Substitutions in a minibinder against PduE

The target was the propanediol dehydratase small subunit PduE, from Chloroflexota.

Target sequence: MKDERWTDDFQISSATLCRQADAAREAGFTQLAENLRRAAELTAVPKEELLRIYEALRPGRSTQAELLAIADKLERDYGARQTAAFIREAAAEYARRRLFRPE

Starting binder sequence: LLSAYLLVMQILRKGVDPDDQIKQLEKLFPNPPIYQQVMKEILKLVKEAKKKYPGDDDAILDAVMDEVEKKAQ

Predicted starting complex, target first:
Amino acid sequence: MKDERWTDDFQISSATLCRQADAAREAGFTQLAENLRRAAELTAVPKEELLRIYEALRPGRSTQAELLAIADKLERDYGARQTAAFIREAAAEYARRRLFRPE
Amino acid sequence: LLSAYLLVMQILRKGVDPDDQIKQLEKLFPNPPIYQQVMKEILKLVKEAKKKYPGDDDAILDAVMDEVEKKAQ
Repeated sequence: MKDERWTDDFQISSATLCRQADAAREAGFTQLAENLRRAAELTAVPKEELLRIYEALRPGRSTQAELLAIADKLERDYGARQTAAFIREAAAEYARRRLFRPE
Repeated sequence: LLSAYLLVMQILRKGVDPDDQIKQLEKLFPNPPIYQQVMKEILKLVKEAKKKYPGDDDAILDAVMDEVEKKAQ
């Protein structure tokens, strides 16, 4: 039997996640607040797109240009600014560590 | 899956202690919604993977995400 808690089926609204992120920020839990904010941004993204982004972010799966395009699309199409910033940071780290897909 | 991947990357890249995040979740959300329950499970998986692969962030990430993928199918 599948554990429903782990499905991509929506279990929580963006507004609820934003309120929880605000509560964490108010308590001084900055890293928790950032995680909750990014999760809130992703609730609007279609499930199929979330899977494509996940696969693209695995080491060796994408070029730097492809990851930056994903970040740009998330910000442009969904207003997902915090998630886009996190992905851009990851892309910079991948460049330094040579984790991108060879051309 | 993506939210879980970003959570694990944050812990590994920013040096976040998963025990501290578990305690913070329990303090703020004593009756946690489903998302927070899943977050705590992921944080526990990170703790276990760190014991198996100390200092190997790539192995930790792979091990945690393999478990998350199995639970999410």

Every structure here, and every gain, loss or lack of change in binding, was a computational estimate rather than a measurement.

1. We begin with two binder substitutions, L to F at position 7 and K to D at position 14. If I had to sum up the prediction in a word, it would be better. F7 lay against target N35, as the leucine had. Position 14 traded a salt bridge with target E89 for contact with Q31, near the like-charged E34, while binder Q10 gained a hydrogen bond to E34 and lost others. These mixed changes did not readily explain the gain. This variant became the template.

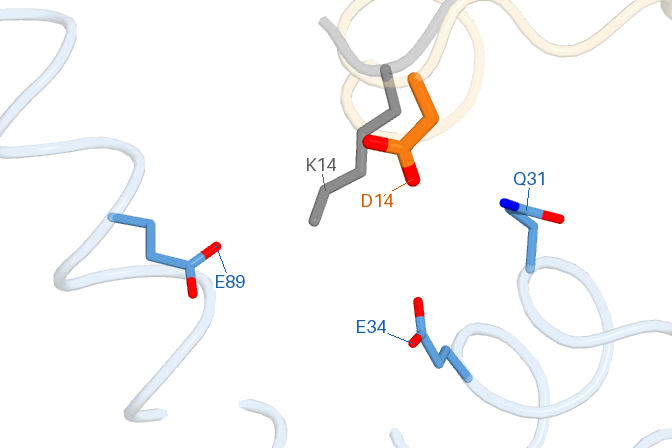
K to D at position 14 beside target Q31, E34 and E89, with the old side chain gray, the new one orange and target residues blue. Only one of the repeated predictions is pictured each time, with dashes for its possible hydrogen bonds; only those that persist from model to model count as bonds in the text.

2. Next came Q to G at position 10, Q to V at 21 and A to M at 72. In this variant, the predicted interaction was preserved. Glycine gave up hydrogen bonds to target Q31, E34 and R38, and V21 only grazed target L32. M72 settled against target W6, perhaps offsetting those losses. The template stayed.

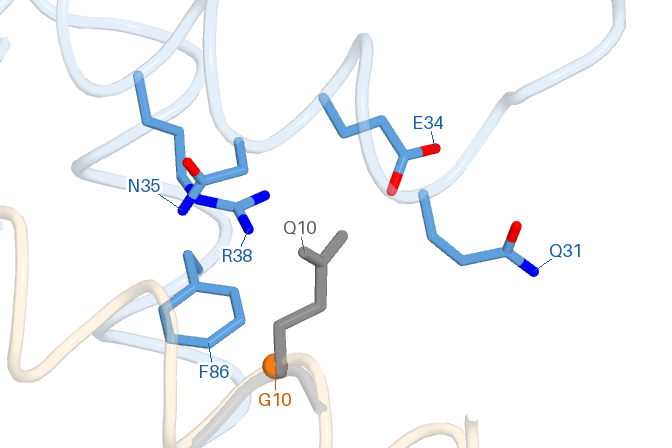
Q to G at position 10, with target Q31, E34, N35, R38 and F86.

3. With I to V at position 34 and Y to R at 35, binding was predicted to stay about the same. V34 still touched target R5. Arginine exchanged the tyrosine's contacts with target D9, L17, L36 and A39 for I12, and the contacts left it unclear why that cost so little. Neither substitution was kept.

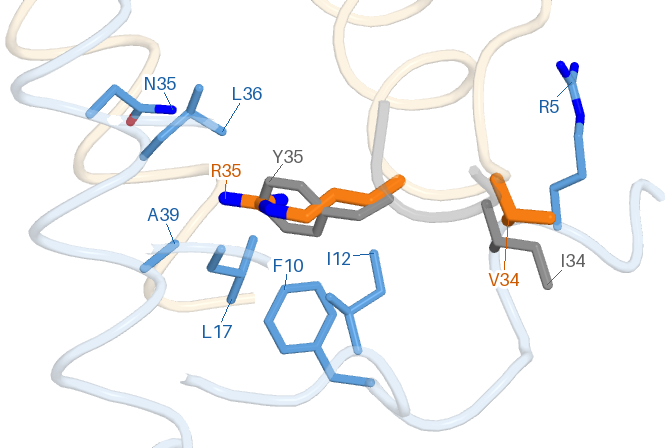
Y to R at position 35 and I to V at 34, with target R5, I12, L17, L36 and A39.

4. Take R to Q at position 13, Q to D at 37 and E to K at 69. In a word, the prediction was worse. Q13 lost the salt bridge to target E89, while D37 formed one with target R5. Binder E69 had hydrogen-bonded to target Y54 and paired with R58; lysine did neither and put a positive charge beside that arginine, a plausible reason for the decline. The template stayed.

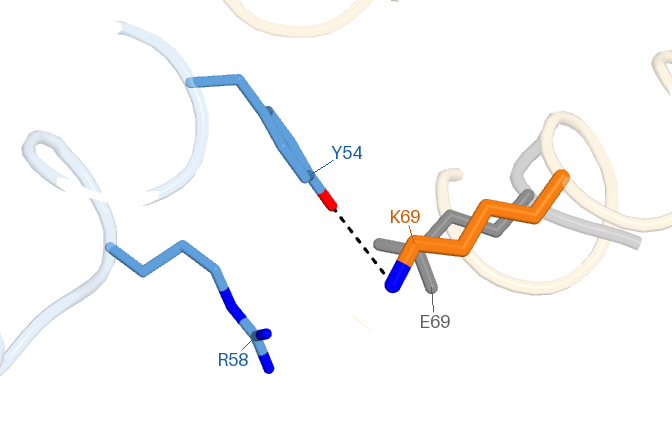
E to K at position 69, with target Y54 and R58.

5. In the variant with F to L at position 29, Y to L at 35 and V to L at 38, the modelled interaction was weakened. Loop position 29 lost target Q20, position 35 retained only target L17, and position 38 lost target R5 and W6. Leucine, though hydrophobic, apparently could not reproduce these shapes. All were discarded.

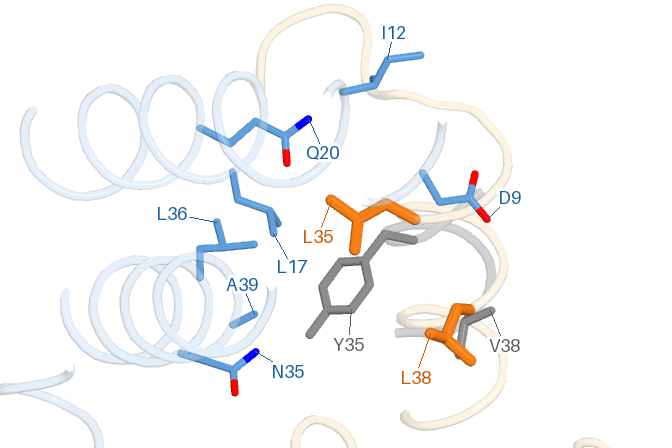
Y to L at position 35 and V to L at 38, with target residues including L17, L36 and A39.

6. When L to V at position 1, L to N at 2 and A to D at 72 were introduced, predicted binding fell sharply. V1 barely reached target Y54. Binder L2 had nestled among target L42, I53 and Y54, whereas asparagine touched L50 and made a backbone hydrogen bond to Y54. A polar group probably suited that greasy patch poorly. D72 paired with target K47, but the template stayed.

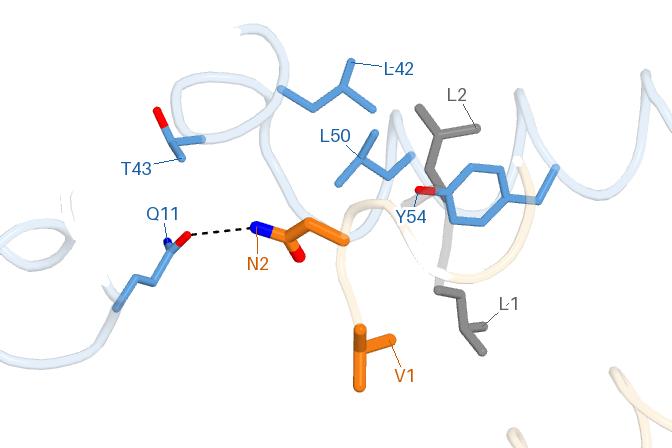
L to N at position 2 and L to V at 1 near target L42, L50 and Y54, with the old binder overlaid on the new pose.

7. Then came L to Y at position 2 and Q to R at 37. My summary of the prediction would be much worse. Tyrosine left the leucine's packing partners for target F10 and L50, suggesting that it did not fit the same space. R37 lost the hydrogen bond to target R5, a residue likely to repel it. Neither was kept.

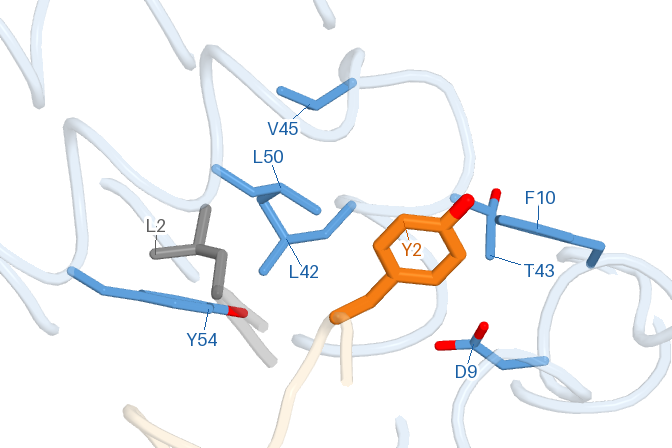
L to Y at position 2 near target F10, L42, L50 and Y54, with the old binder overlaid on the new pose.

8. In the variant with L to V at position 1 and L to M at 28, the computed interaction was maintained. V1 touched target Y54, and M28 covered target A23, A24 and F29 just as leucine had. The template stayed, but this tolerance of V1 pointed to position 2 or 72 as the trouble in variant 6.

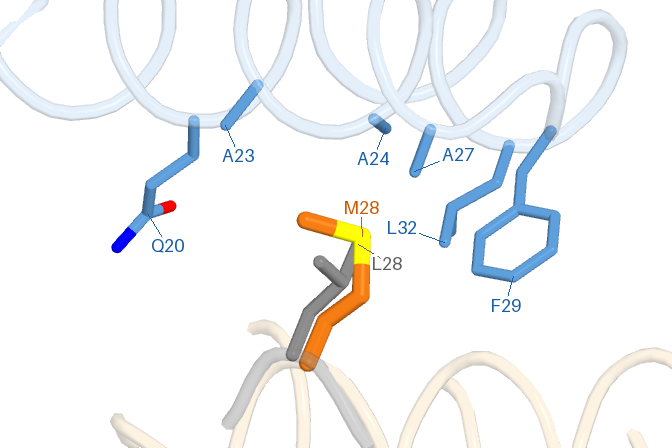
L to M at position 28, with target A23, A24, F29 and their neighbors.

9. With Q to V at position 10 and I to L at 42, binding was expected to weaken. L42 of the binder still met target W6. Valine kept target F86 but lost the hydrogen bonds to Q31, E34 and R38. Since the glycine variant had also lost them without declining, valine's branched shape or the change at 42 may have mattered. The template stayed.

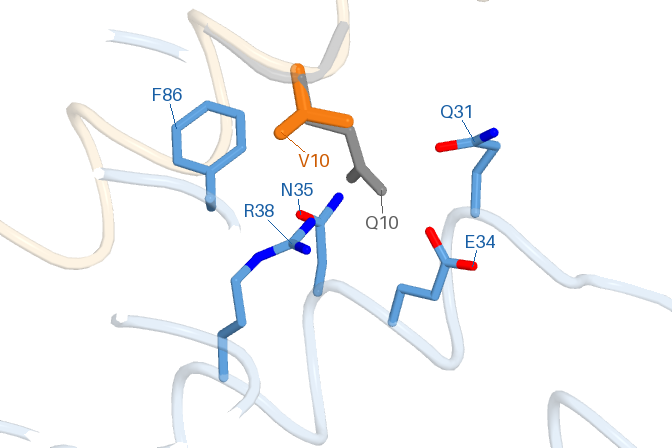
Q to V at position 10, with target Q31, E34, N35, R38 and F86.

10. Consider L to M at position 25, I to Y at 34 and I to W at 42. The word for this prediction would be neutral. M25 and W42 kept their respective target partners, L32 and W6. Y34 added hydrogen bonds to the backbone of target E4 and R5, but binder Q37 lost its bond to R5 and binder V38 left W6, perhaps an even trade. Nothing was carried forward.

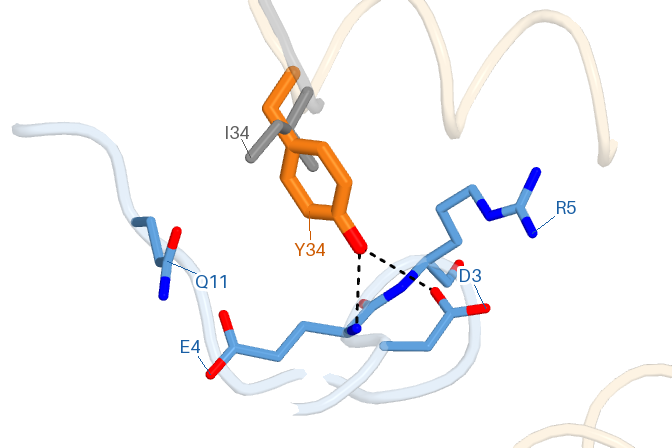
I to Y at position 34, with target D3, E4, R5 and Q11.

11. In the variant with R to A at position 13, E to D at 41 and A to F at 72, the predicted interaction was weakened. Alanine lost target F86 and the salt bridge to E89. D41 paired with target R5 but approached the like-charged D3. F72 spread over target W6, T7 and D8, apparently not enough to compensate. The template stayed.

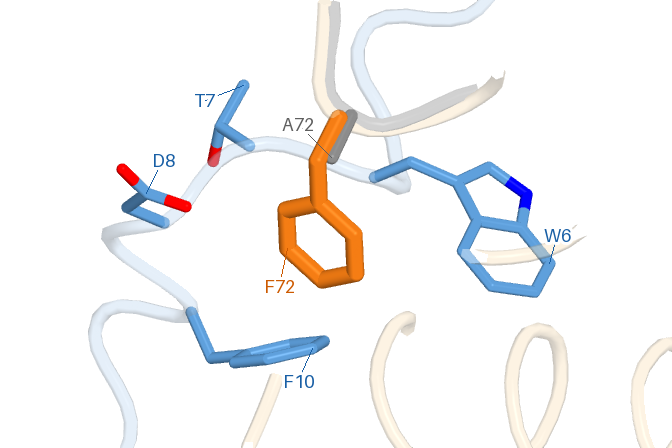
A to F at position 72, with target W6, T7, D8 and F10.

12. Introducing L to M at position 6, M to F at 9 and P to Y at 33 was predicted to reduce binding. Beyond target F86, M6 reached R38 and T83, and F9 reached A90, E93 and Y94. Y33 met target I12. However, binder Q10 and R13 both lost F86, so the new side chains may have displaced their neighbors. All were dropped.

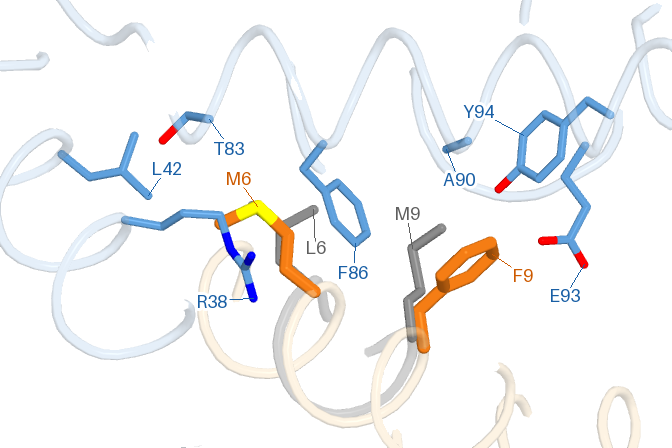
L to M at position 6 and M to F at 9, with target R38, T83, F86, A90, E93 and Y94.

13. For L to F at position 2 and R to K at 13, my one-word summary of the prediction would be worse. Lysine kept the salt bridge to target E89, though not the contact with F86. Phenylalanine retained the leucine's partners and added target L50, L57, T83 and I87. Those extra contacts did not explain a decline, although the position might have been overfilled. The template stayed.

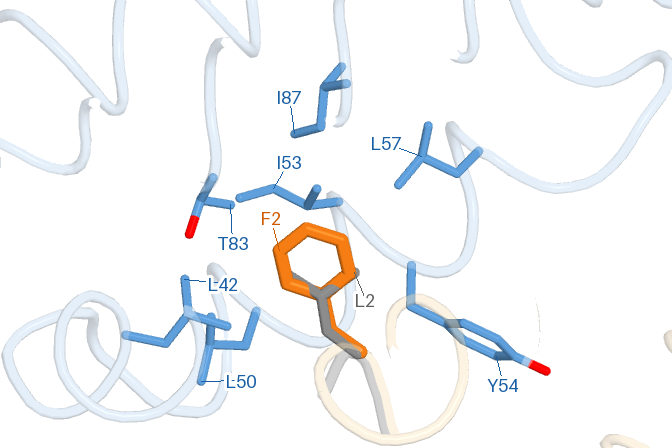
L to F at position 2, among target L42, L50, I53, Y54, L57, T83 and I87.

14. In the variant with D to H at position 14, Q to D at 37 and M to L at 39, the modelled interaction held steady. Histidine kept target Q31 without a negative charge near E34. D37 lost the hydrogen bond to target R5, and L39 only brushed target L36. Small gains and losses may have cancelled, and the template stayed.

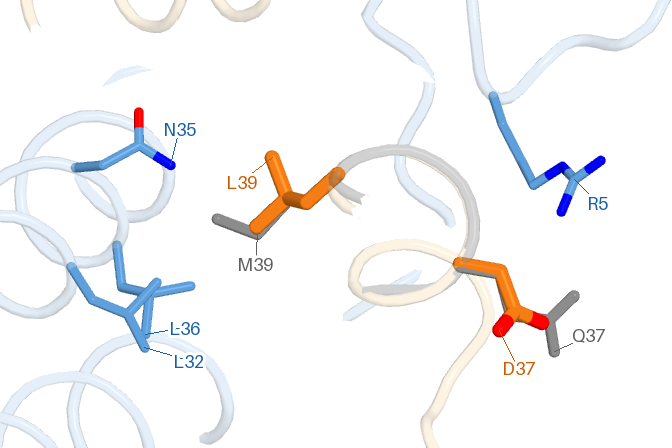
M to L at position 39 and Q to D at 37, with target R5, L32, N35 and L36.

15. With Y to W at position 5, V to L at 16 and M to Y at 65, binding was computed to weaken. L16 kept target Q31, and Y65 added target R58 to its contact with Y54. Tryptophan still touched target Y54 and L57, but lost R58 and the hydrogen bond to the L57 backbone, suggesting that the tyrosine hydroxyl was useful. None was kept.

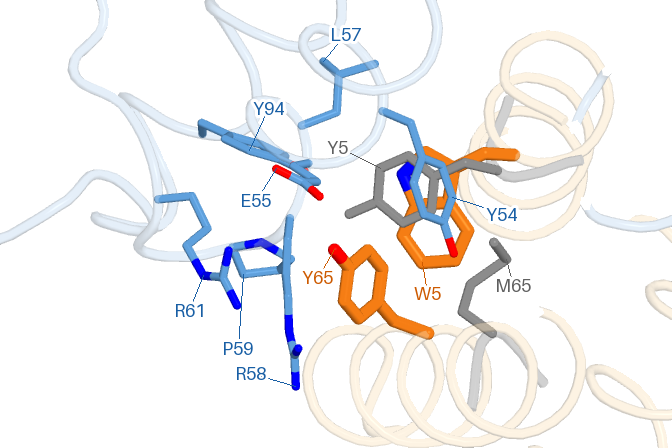
Y to W at position 5 and M to Y at 65, with target residues including Y54, L57 and R58.

16. Now take Q to D at position 24, F to L at 29 and D to A at 58. Put briefly, the prediction was worse. D24 still lay against target F29, but binder L29 scarcely reached target Q20. Alanine touched target P59 in place of a salt bridge to R97. Either loss could have contributed, and the template stayed.

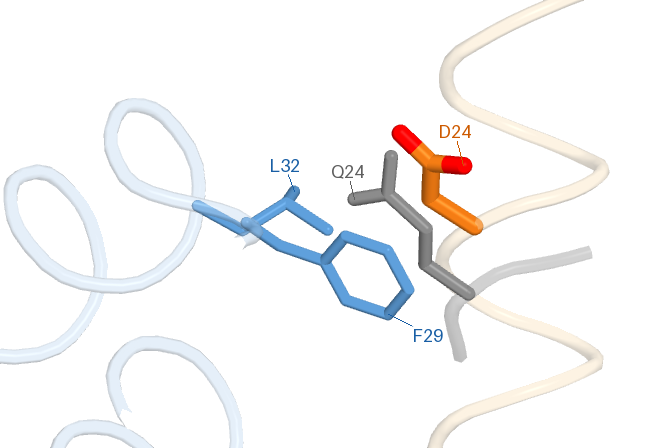
Q to D at position 24, with target F29 and L32.

17. In the variant with L to M at position 1, Q to D at 37 and A to M at 72, the predicted interaction was strengthened. M1 kept target Y54, and D37 only grazed target R5. Where alanine had hardly touched the target, M72 lay against W6 and F10, a good match for a flexible hydrophobic chain. That plausibly helped, although M72 had also appeared in the neutral variant 2. This became the template.

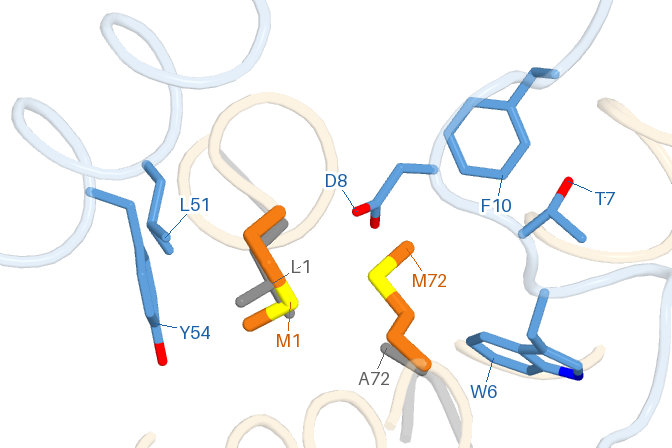
L to M at position 1 and A to M at 72, with target W6, F10, Y54 and their neighbors.

18. When M to Y at position 9, D to L at 14 and F to L at 29 were introduced, expected binding dropped steeply. Y9 added target A90 to F86, but L14 barely met target Q31 and binder L29 lost target Q20. Binder L2 also came away from target I53 and Y54, suggesting a wider disturbance of the fit. The template stayed.

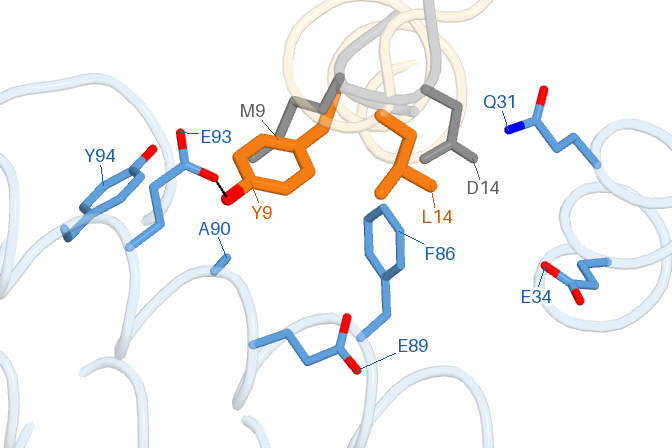
M to Y at position 9 and D to L at 14, with target residues including Q31, F86 and A90.

19. Next were M to K at position 9, R to Q at 13 and P to N at 32. Summed up in a word, the prediction was better. Lysine kept target F86 and added a salt bridge to E93, its hydrocarbon stem and charged tip suiting both. That may have offset the bridge to target E89 that Q13 gave up. N32 touched target I12, where proline had made no lasting contact. All three were carried forward.

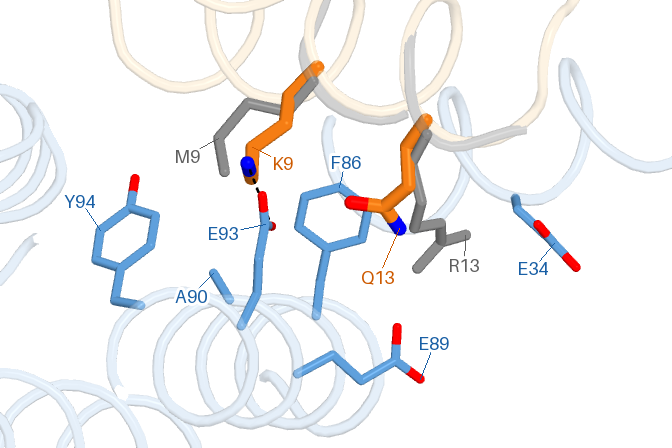
M to K at position 9 and R to Q at 13, with target residues including F86, E89 and E93.

The best design was variant 19, which also inherited the substitutions of variants 1 and 17. It was predicted to bind far better than the starting binder, with a confidently modelled interface.

Final sequence: MLSAYLFVKQILQDGVDPDDQIKQLEKLFPNNPIYQDVMKEILKLVKEAKKKYPGDDDAILDAVMDEVEKKMQ

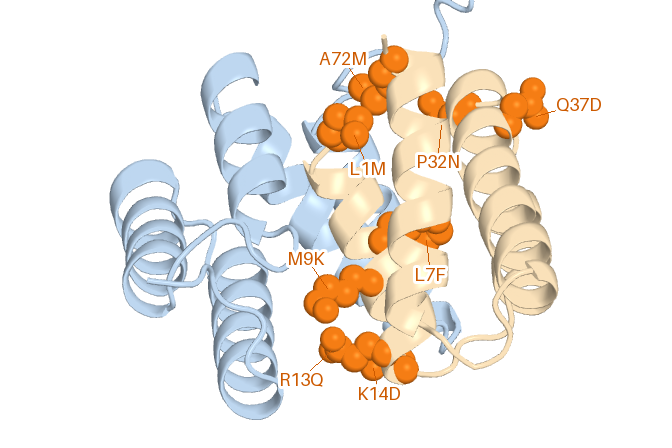
The whole final complex, with the target pale blue, the binder pale orange and side chains that differ from the start as orange spheres.

So what did this target want? Substitutions always came in groups, so the lessons are inferences. In the binder's first helix, the predictions favored leucine at position 2, against target L42, L50, I53 and Y54, and tyrosine at 5, hydrogen-bonded to target L57 and Y94. Around target F86, they favored leucine at 6, lysine at 9 reaching E93, and glutamine at 10 among Q31, E34 and R38.

Further along, they favored phenylalanine at binder position 29 near target Q20, and hydrophobic cover for target W6 and F10, from binder V38, I42 and M72. Acidic binder residues at 58, 62, 66 and 69 complemented target R97 and R58. Binder positions 25, 28 and 34 appeared more forgiving.

The predictions argued against polar or aromatic replacements at binder position 2, aromatic rings at 9, leucine at 29, and positive charges facing target R5 or R58. They favored side chains matched to the local shape and charge over those that simply touched more of the target.